# Designing a minibinder against a pyruvate/ketoisovalerate oxidoreductase domain

The target was a pyruvate/ketoisovalerate oxidoreductase catalytic domain-containing protein from Bacteria candidate phyla.

Target sequence: MKNKDFNLIVAGVGGQGLVTLLNLVSEAAFSEGLDFKTSELHGLSQRGGSVSVFIRFGKEIFSPIVPKAKANLVIALEEQEALLALEFSSQETIFIINKFQIPTLAENLSSKQIENVLERYKRRSCFLPASDICQKEFSNNVVAGVFLLGYCLGKGLLPLEKKSFEKAIELVLPQKHQALNLKAFELGVASSQKTYVLCNFNPLW

Starting binder sequence: SEEAKKALFKEYSEDLAAKIKIFTEQYKEALAKIDPGDGDALKRAFDSFVSRIKFVVELDVQYYEADLAALN

Folding the sequences together gives this model.
Amino acid sequence: MKNKDFNLIVAGVGGQGLVTLLNLVSEAAFSEGLDFKTSELHGLSQRGGSVSVFIRFGKEIFSPIVPKAKANLVIALEEQEALLALEFSSQETIFIINKFQIPTLAENLSSKQIENVLERYKRRSCFLPASDICQKEFSNNVVAGVFLLGYCLGKGLLPLEKKSFEKAIELVLPQKHQALNLKAFELGVASSQKTYVLCNFNPLW
Amino acid sequence: SEEAKKALFKEYSEDLAAKIKIFTEQYKEALAKIDPGDGDALKRAFDSFVSRIKFVVELDVQYYEADLAALN
Repeated sequence: MKNKDFNLIVAGVGGQGLVTLLNLVSEAAFSEGLDFKTSELHGLSQRGGSVSVFIRFGKEIFSPIVPKAKANLVIALEEQEALLALEFSSQETIFIINKFQIPTLAENLSSKQIENVLERYKRRSCFLPASDICQKEFSNNVVAGVFLLGYCLGKGLLPLEKKSFEKAIELVLPQKHQALNLKAFELGVASSQKTYVLCNFNPLW
Repeated sequence: SEEAKKALFKEYSEDLAAKIKIFTEQYKEALAKIDPGDGDALKRAFDSFVSRIKFVVELDVQYYEADLAALN
């Protein structure tokens, strides 16, 4: 493990399983002997229901607060929510964005509009249809977040071991949900070797 | 059915209790290896234990509520 803190932001809407991702990453980090701190942010957007979780892990983490411009990875479970993470991001940050929307009564942004904003700020982003893939494979799009964790891991974007996530799934998830989530995670890892993402940069993966 | 709802609650309650027991045993093992004079290590172990309990309780409740709604 590098001698550097890793700052992860997961942005989405309530009910999309953000707490699941928070728990899996924290437990994986803990099982590798790393320190971790977390925080949650609710309801700051006009759309309502917005939830962001912040996970920091490393040798010693002194604060749950992700510093401005210090996010390493942003996972957006609902693509419009990605923009809430901009202030925590820099040109070093990678945005992995689920091409999925939960419509609101307010104005809804297209994937193209979201991509244009991220490009204006020179942010590196990739869009992929994780919810659609999970719906097709499992008749269940709520596991899209766990699929994305596997995808990020397989792309080398998360400095944690695959076995640590497998152990975390078996340890923290309710027993009846472990098999499906493990399948979603493994599909994410396998899918990281395929070229069906839309990136605004040339990934060296 | 009321029998299905009762069985669901029992299943989640037992799952949670088992996890709390595991985390508690791991915390006791960690304490046994920490120098009693190392206050920073003791605090980190306690904070990790509390966080892991909080997380699994929160997750268990969310899954239980989702499964319960699916029964209705």

Nothing was measured at the bench; every structure and every effect on binding was predicted by a model.

## Round 1: S48Y and L59I

Computationally, the binder carrying S48Y and L59I bound less favorably than the reference (the best design so far, initially the starting binder). On the binder's second helix, Y48 lay against target F30, as serine had. L59 had nestled among target V19, T20, N23, V172 and L173, whereas isoleucine reached only N23 and V172. Its branching near the backbone may have fitted poorly, though neither mutation was tried alone.

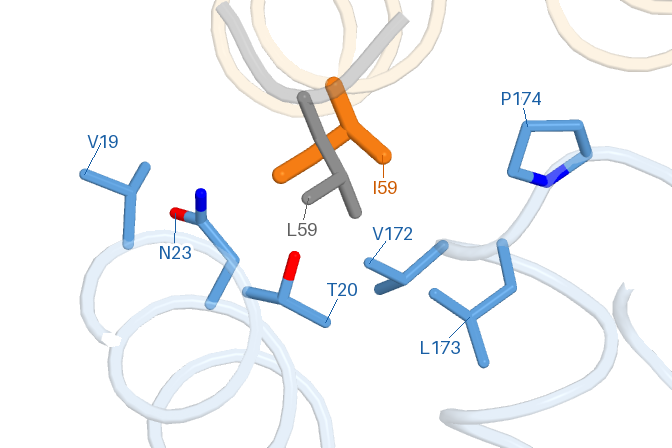
L59I beside target V19, T20, N23, V172 and L173, with the old side chain gray, the new one orange and target residues blue. Dashes in these pictures mark polar contacts in a single prediction; the description keeps to bonds found in a majority of the models.

## Round 2: Y12L and R52Y

For the Y12L and R52Y variant, predicted affinity fell sharply, and no reliable bound arrangement emerged. On the binder's first helix, Y12 had rested on target P174 and K176 and hydrogen-bonded to H177. On the second, R52 had formed a salt bridge with target E27 and leaned on F30. Leucine lacks the hydroxyl and tyrosine the charge, so either loss could have been responsible.

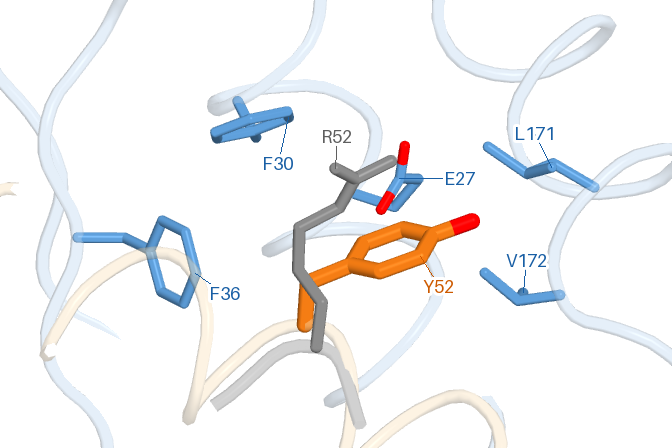
R52Y laid onto the reference pose, near target E27, F30 and F36.

## Round 3: E58R and Y63R

Once E58R and Y63R were introduced, the modelled interaction weakened greatly, leaving the binder's placement uncertain. Binder E58 had touched target V19 near the like-charged E40, so arginine there was chemically reasonable. Binder Y63, however, had hydrogen-bonded to target T20 and covered L173, P174 and H177, a surface that probably suited a ring better than a flexible, charged chain.

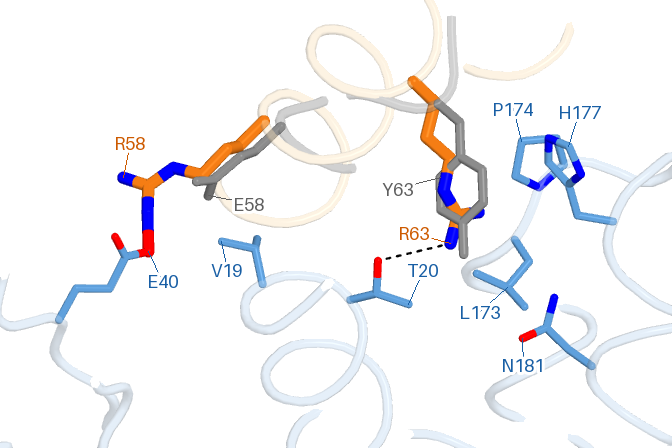
Y63R and E58R with target V19, T20, E40, L173, P174 and H177.

## Round 4: Y63Q

The binder carrying Y63Q was computed to bind far less favorably than the reference, again without a dependable pose. Glutamine can form hydrogen bonds but lacks tyrosine's broad, flat face. This single mutation suggested that the ring mattered, and that losing it could have sufficed to explain round 3.

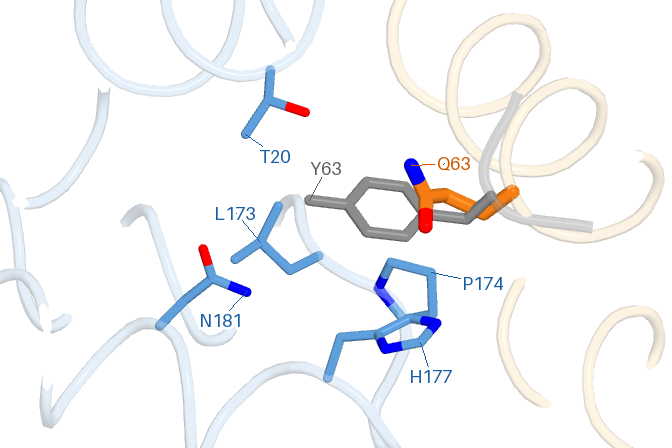
Y63Q among target T20, L173, P174 and H177.

## Round 5: K28E and E58M

With K28E and E58M, predicted affinity rose, and this variant became the reference. Binder position 28, on the first helix, made no consistent contact before or after. M58 still touched target V19 but carried no negative charge toward E40. Relief of that repulsion was a plausible, though unisolated, cause. The gain came even though binder Y63 lost its hydrogen bond to target T20 and its contact with L173.

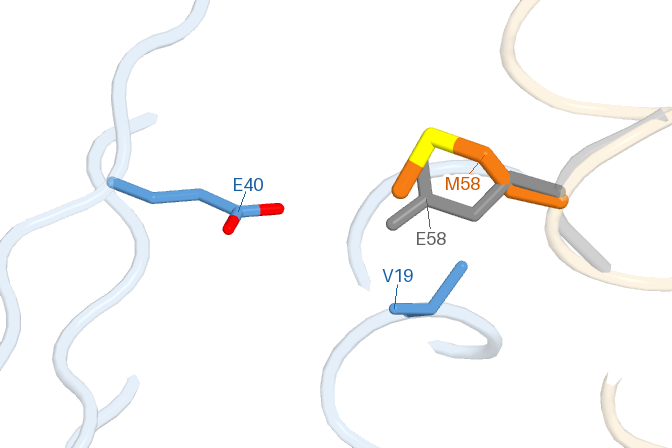
E58M beside target V19 and E40.

## Round 6: L8D

Once L8D was introduced, the predicted interaction weakened. L8, early in the binder's first helix, had only grazed target K176, and aspartate formed a salt bridge with it. However, binder E11 lost its own bridge to K176, and binder D67 lost its hydrogen bond to target H177. The new ion pair apparently replaced existing contacts instead of adding to them.

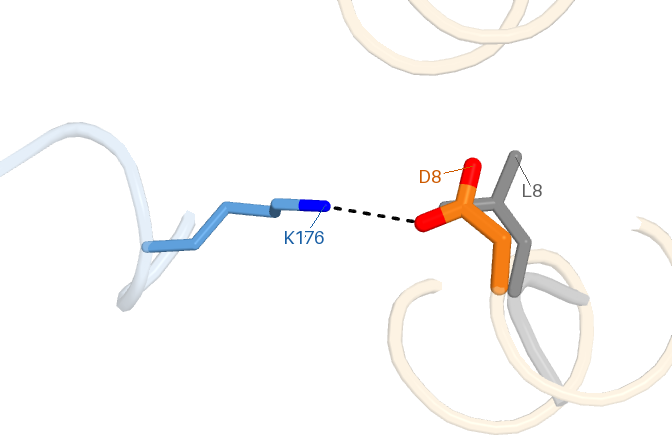
L8D beside target K176.

## Round 7: E11W and Q62E

Computationally, the binder carrying E11W and Q62E bound more favorably and took over as the reference. Binder W11 gave up the salt bridge to target K176 but spread across P174, Q175 and K176. On the second helix, E62 touched target V19 just as glutamine had. Binder Y63 also picked up a hydrogen bond to target N181, while binder K19 lost one to the backbone of target L173. Tryptophan's larger surface may have helped, but the two mutations were not separated.

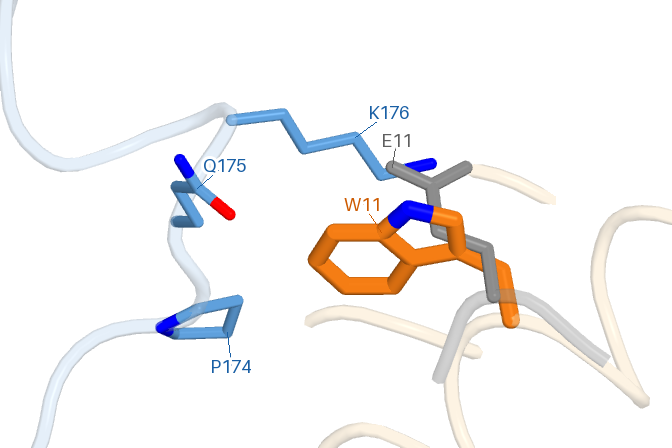
E11W against target P174, Q175 and K176.

## Round 8: R52K and E62D

For the R52K and E62D variant, expected affinity dropped steeply. Binder K52 kept both the salt bridge to target E27 and the contact with F30, while the shorter D62 scarcely reached target V19. These small contact changes did not explain so large a decline.

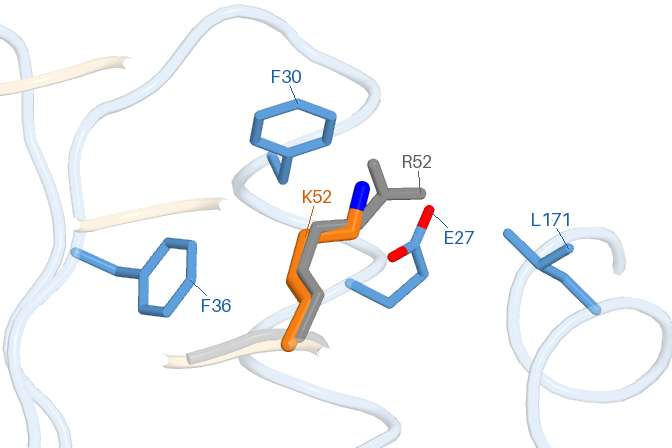
R52K near target E27, F30 and F36.

## Round 9: F55N

With F55N in place, the modelled interaction strengthened, making this variant the reference. F55, on the binder's second helix, had pressed against target L22, N23, S26, F36 and T38. Asparagine still touched L22 and formed a hydrogen bond to T38, plus a backbone-mediated one with N23. Binder R52 also settled against target E27 and F36, although binder V56 and M58 lost contact with target V172 and V19, respectively. This partly polar site seemed to reward a small hydrogen-bonding group over a bulky ring.

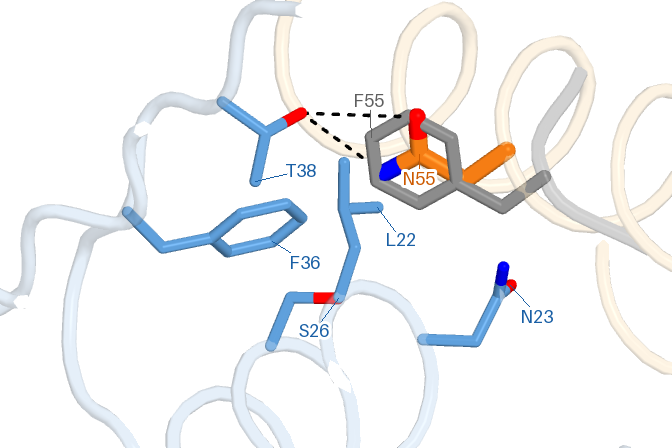
F55N among target L22, N23, S26, F36 and T38.

## Round 10: Q26E and R52E

The binder carrying Q26E and R52E was predicted to bind much less favorably than the reference. Q26, on the binder's first helix, had merely brushed target F30. Both new glutamates sat near target E27, so a salt bridge gave way to like charges, and binder N55 lost its hydrogen bond to target T38. Repulsion was a likely cause, with each mutation's share unknown.

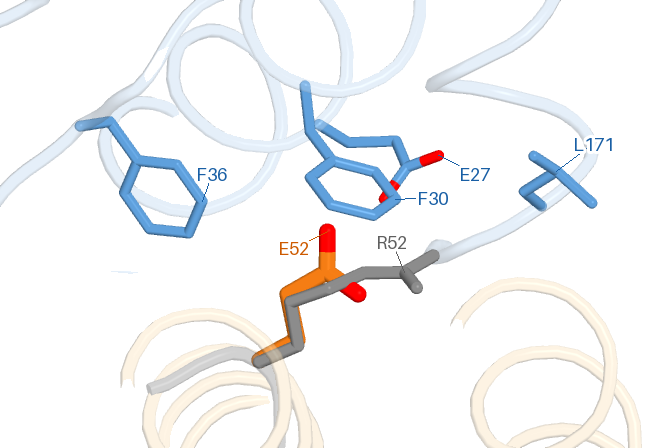
R52E near target E27, F30 and F36.

## Round 11: W11Q and R44N

For the W11Q and R44N variant, predicted affinity stayed about level, and the reference was kept. Binder Q11 made only glancing contact with target K176. On the second helix, N44 gave up arginine's salt bridge to target E60. Other contacts may have compensated: binder V56 returned to target V172, and binder Y63 regained its hydrogen bond to target T20. Neither W11 nor R44 appeared indispensable, which cautioned against crediting tryptophan alone for round 7.

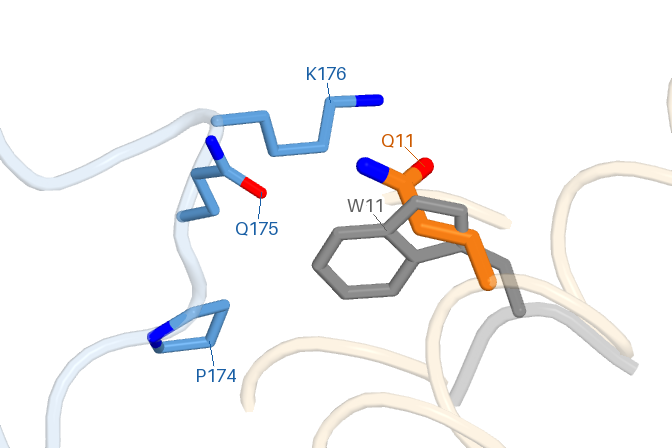
W11Q beside target P174, Q175 and K176.

## Round 12: E62D

Once E62D was introduced alone, the computed interaction persisted essentially unaltered, and the reference stood. Binder D62 lay against target V19, as glutamate had. This pointed to R52K as the likelier culprit in round 8, although that binder had lacked F55N. Arginine's flat guanidinium group may have offered something that lysine's charge could not.

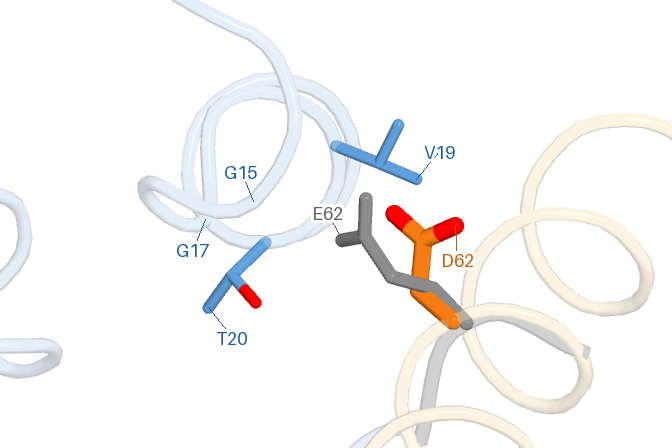
E62D near target G15, G17, V19 and T20.

## Round 13: E62N

Computationally, the binder carrying E62N bound comparably to the reference, which was retained. Asparagine removed the charge and only skimmed target V19, so neither the charge nor a close contact seemed necessary at binder position 62.

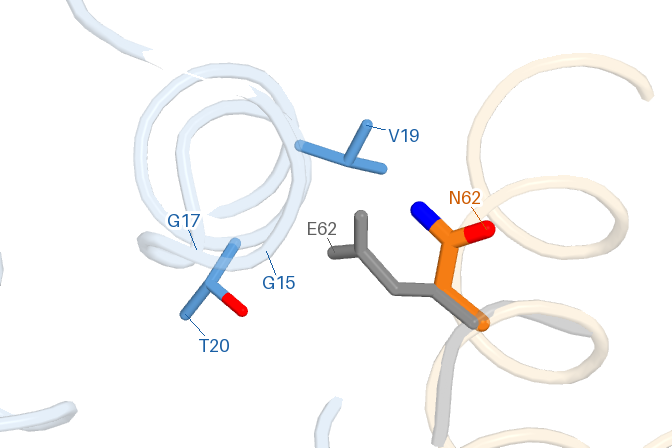
E62N near target G15, G17, V19 and T20.

## Round 14: L8Q and R52G

With L8Q and R52G, predicted affinity plunged, and no trustworthy pose was found. Binder L8 had hardly touched the target, whereas R52 had engaged target E27, F30 and F36. Glycine removes that whole side chain and tends to destabilize helices, making it the stronger suspect, though L8Q could have contributed.

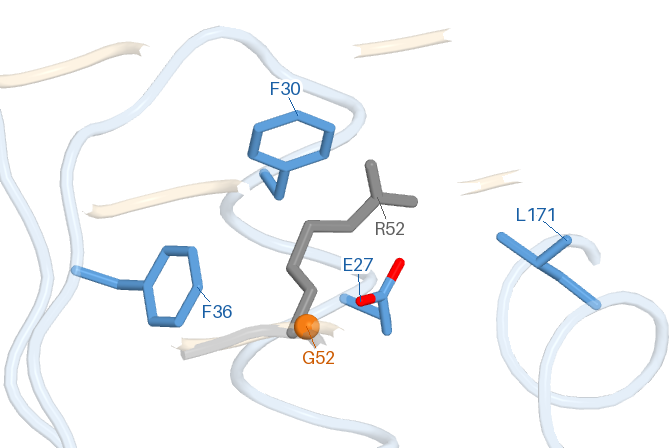
R52G laid onto the reference pose, near target E27, F30 and F36.

## Round 15: D15P

Once D15P was introduced, the modelled interaction weakened. Binder D15 had lightly touched target P174 and Q175; proline made no lasting contact. Binder W11, Y12 and D67 also lost contacts with target P174, K176 and H177, respectively. Lacking a backbone NH, proline probably disturbed the first helix and shifted its neighbors.

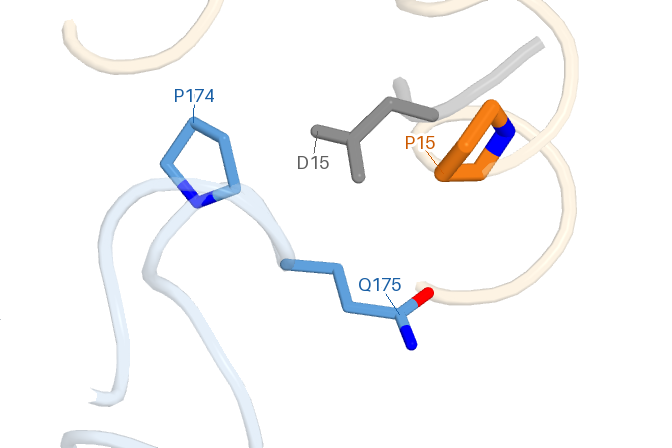
D15P near target P174 and Q175.

## The final design

The best design was the one from round 9, carrying E11W, K28E, F55N, E58M and Q62E. It was predicted to bind far better than the starting binder, with a confidently modelled interface.

Final binder sequence: SEEAKKALFKWYSEDLAAKIKIFTEQYEEALAKIDPGDGDALKRAFDSFVSRIKNVVMLDVEYYEADLAALN

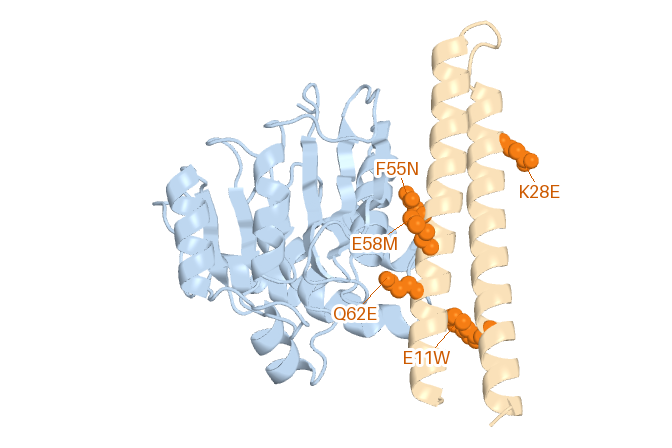
The final complex, with the target pale blue, the binder pale orange and side chains that differ from the start as orange spheres.

## What this target wants from a binder

The predictions favor tyrosine at binder position 63, lying over target P174 and H177, and a small polar asparagine at 55, hydrogen-bonding to target T38. Single mutations support both choices. They also favor arginine at 52, pairing with target E27 and resting on F30 and F36. Every variant that replaced it fared far worse, although each carried a second mutation.

With less certainty, they favor keeping binder L59 in the largely hydrophobic patch around target V19, V172 and L173, binder Y12 against target P174, K176 and H177, and an uncharged residue such as methionine at 58. Binder K19, I22 and F23 meet target L171 and V172, and binder D67 meets target K176 and H177, but these were never varied. Binder positions 11, 44 and 62 appear more forgiving.

The predictions argue against acidic side chains facing target E27, an extra acid at binder position 8 competing for target K176, and proline within the first helix.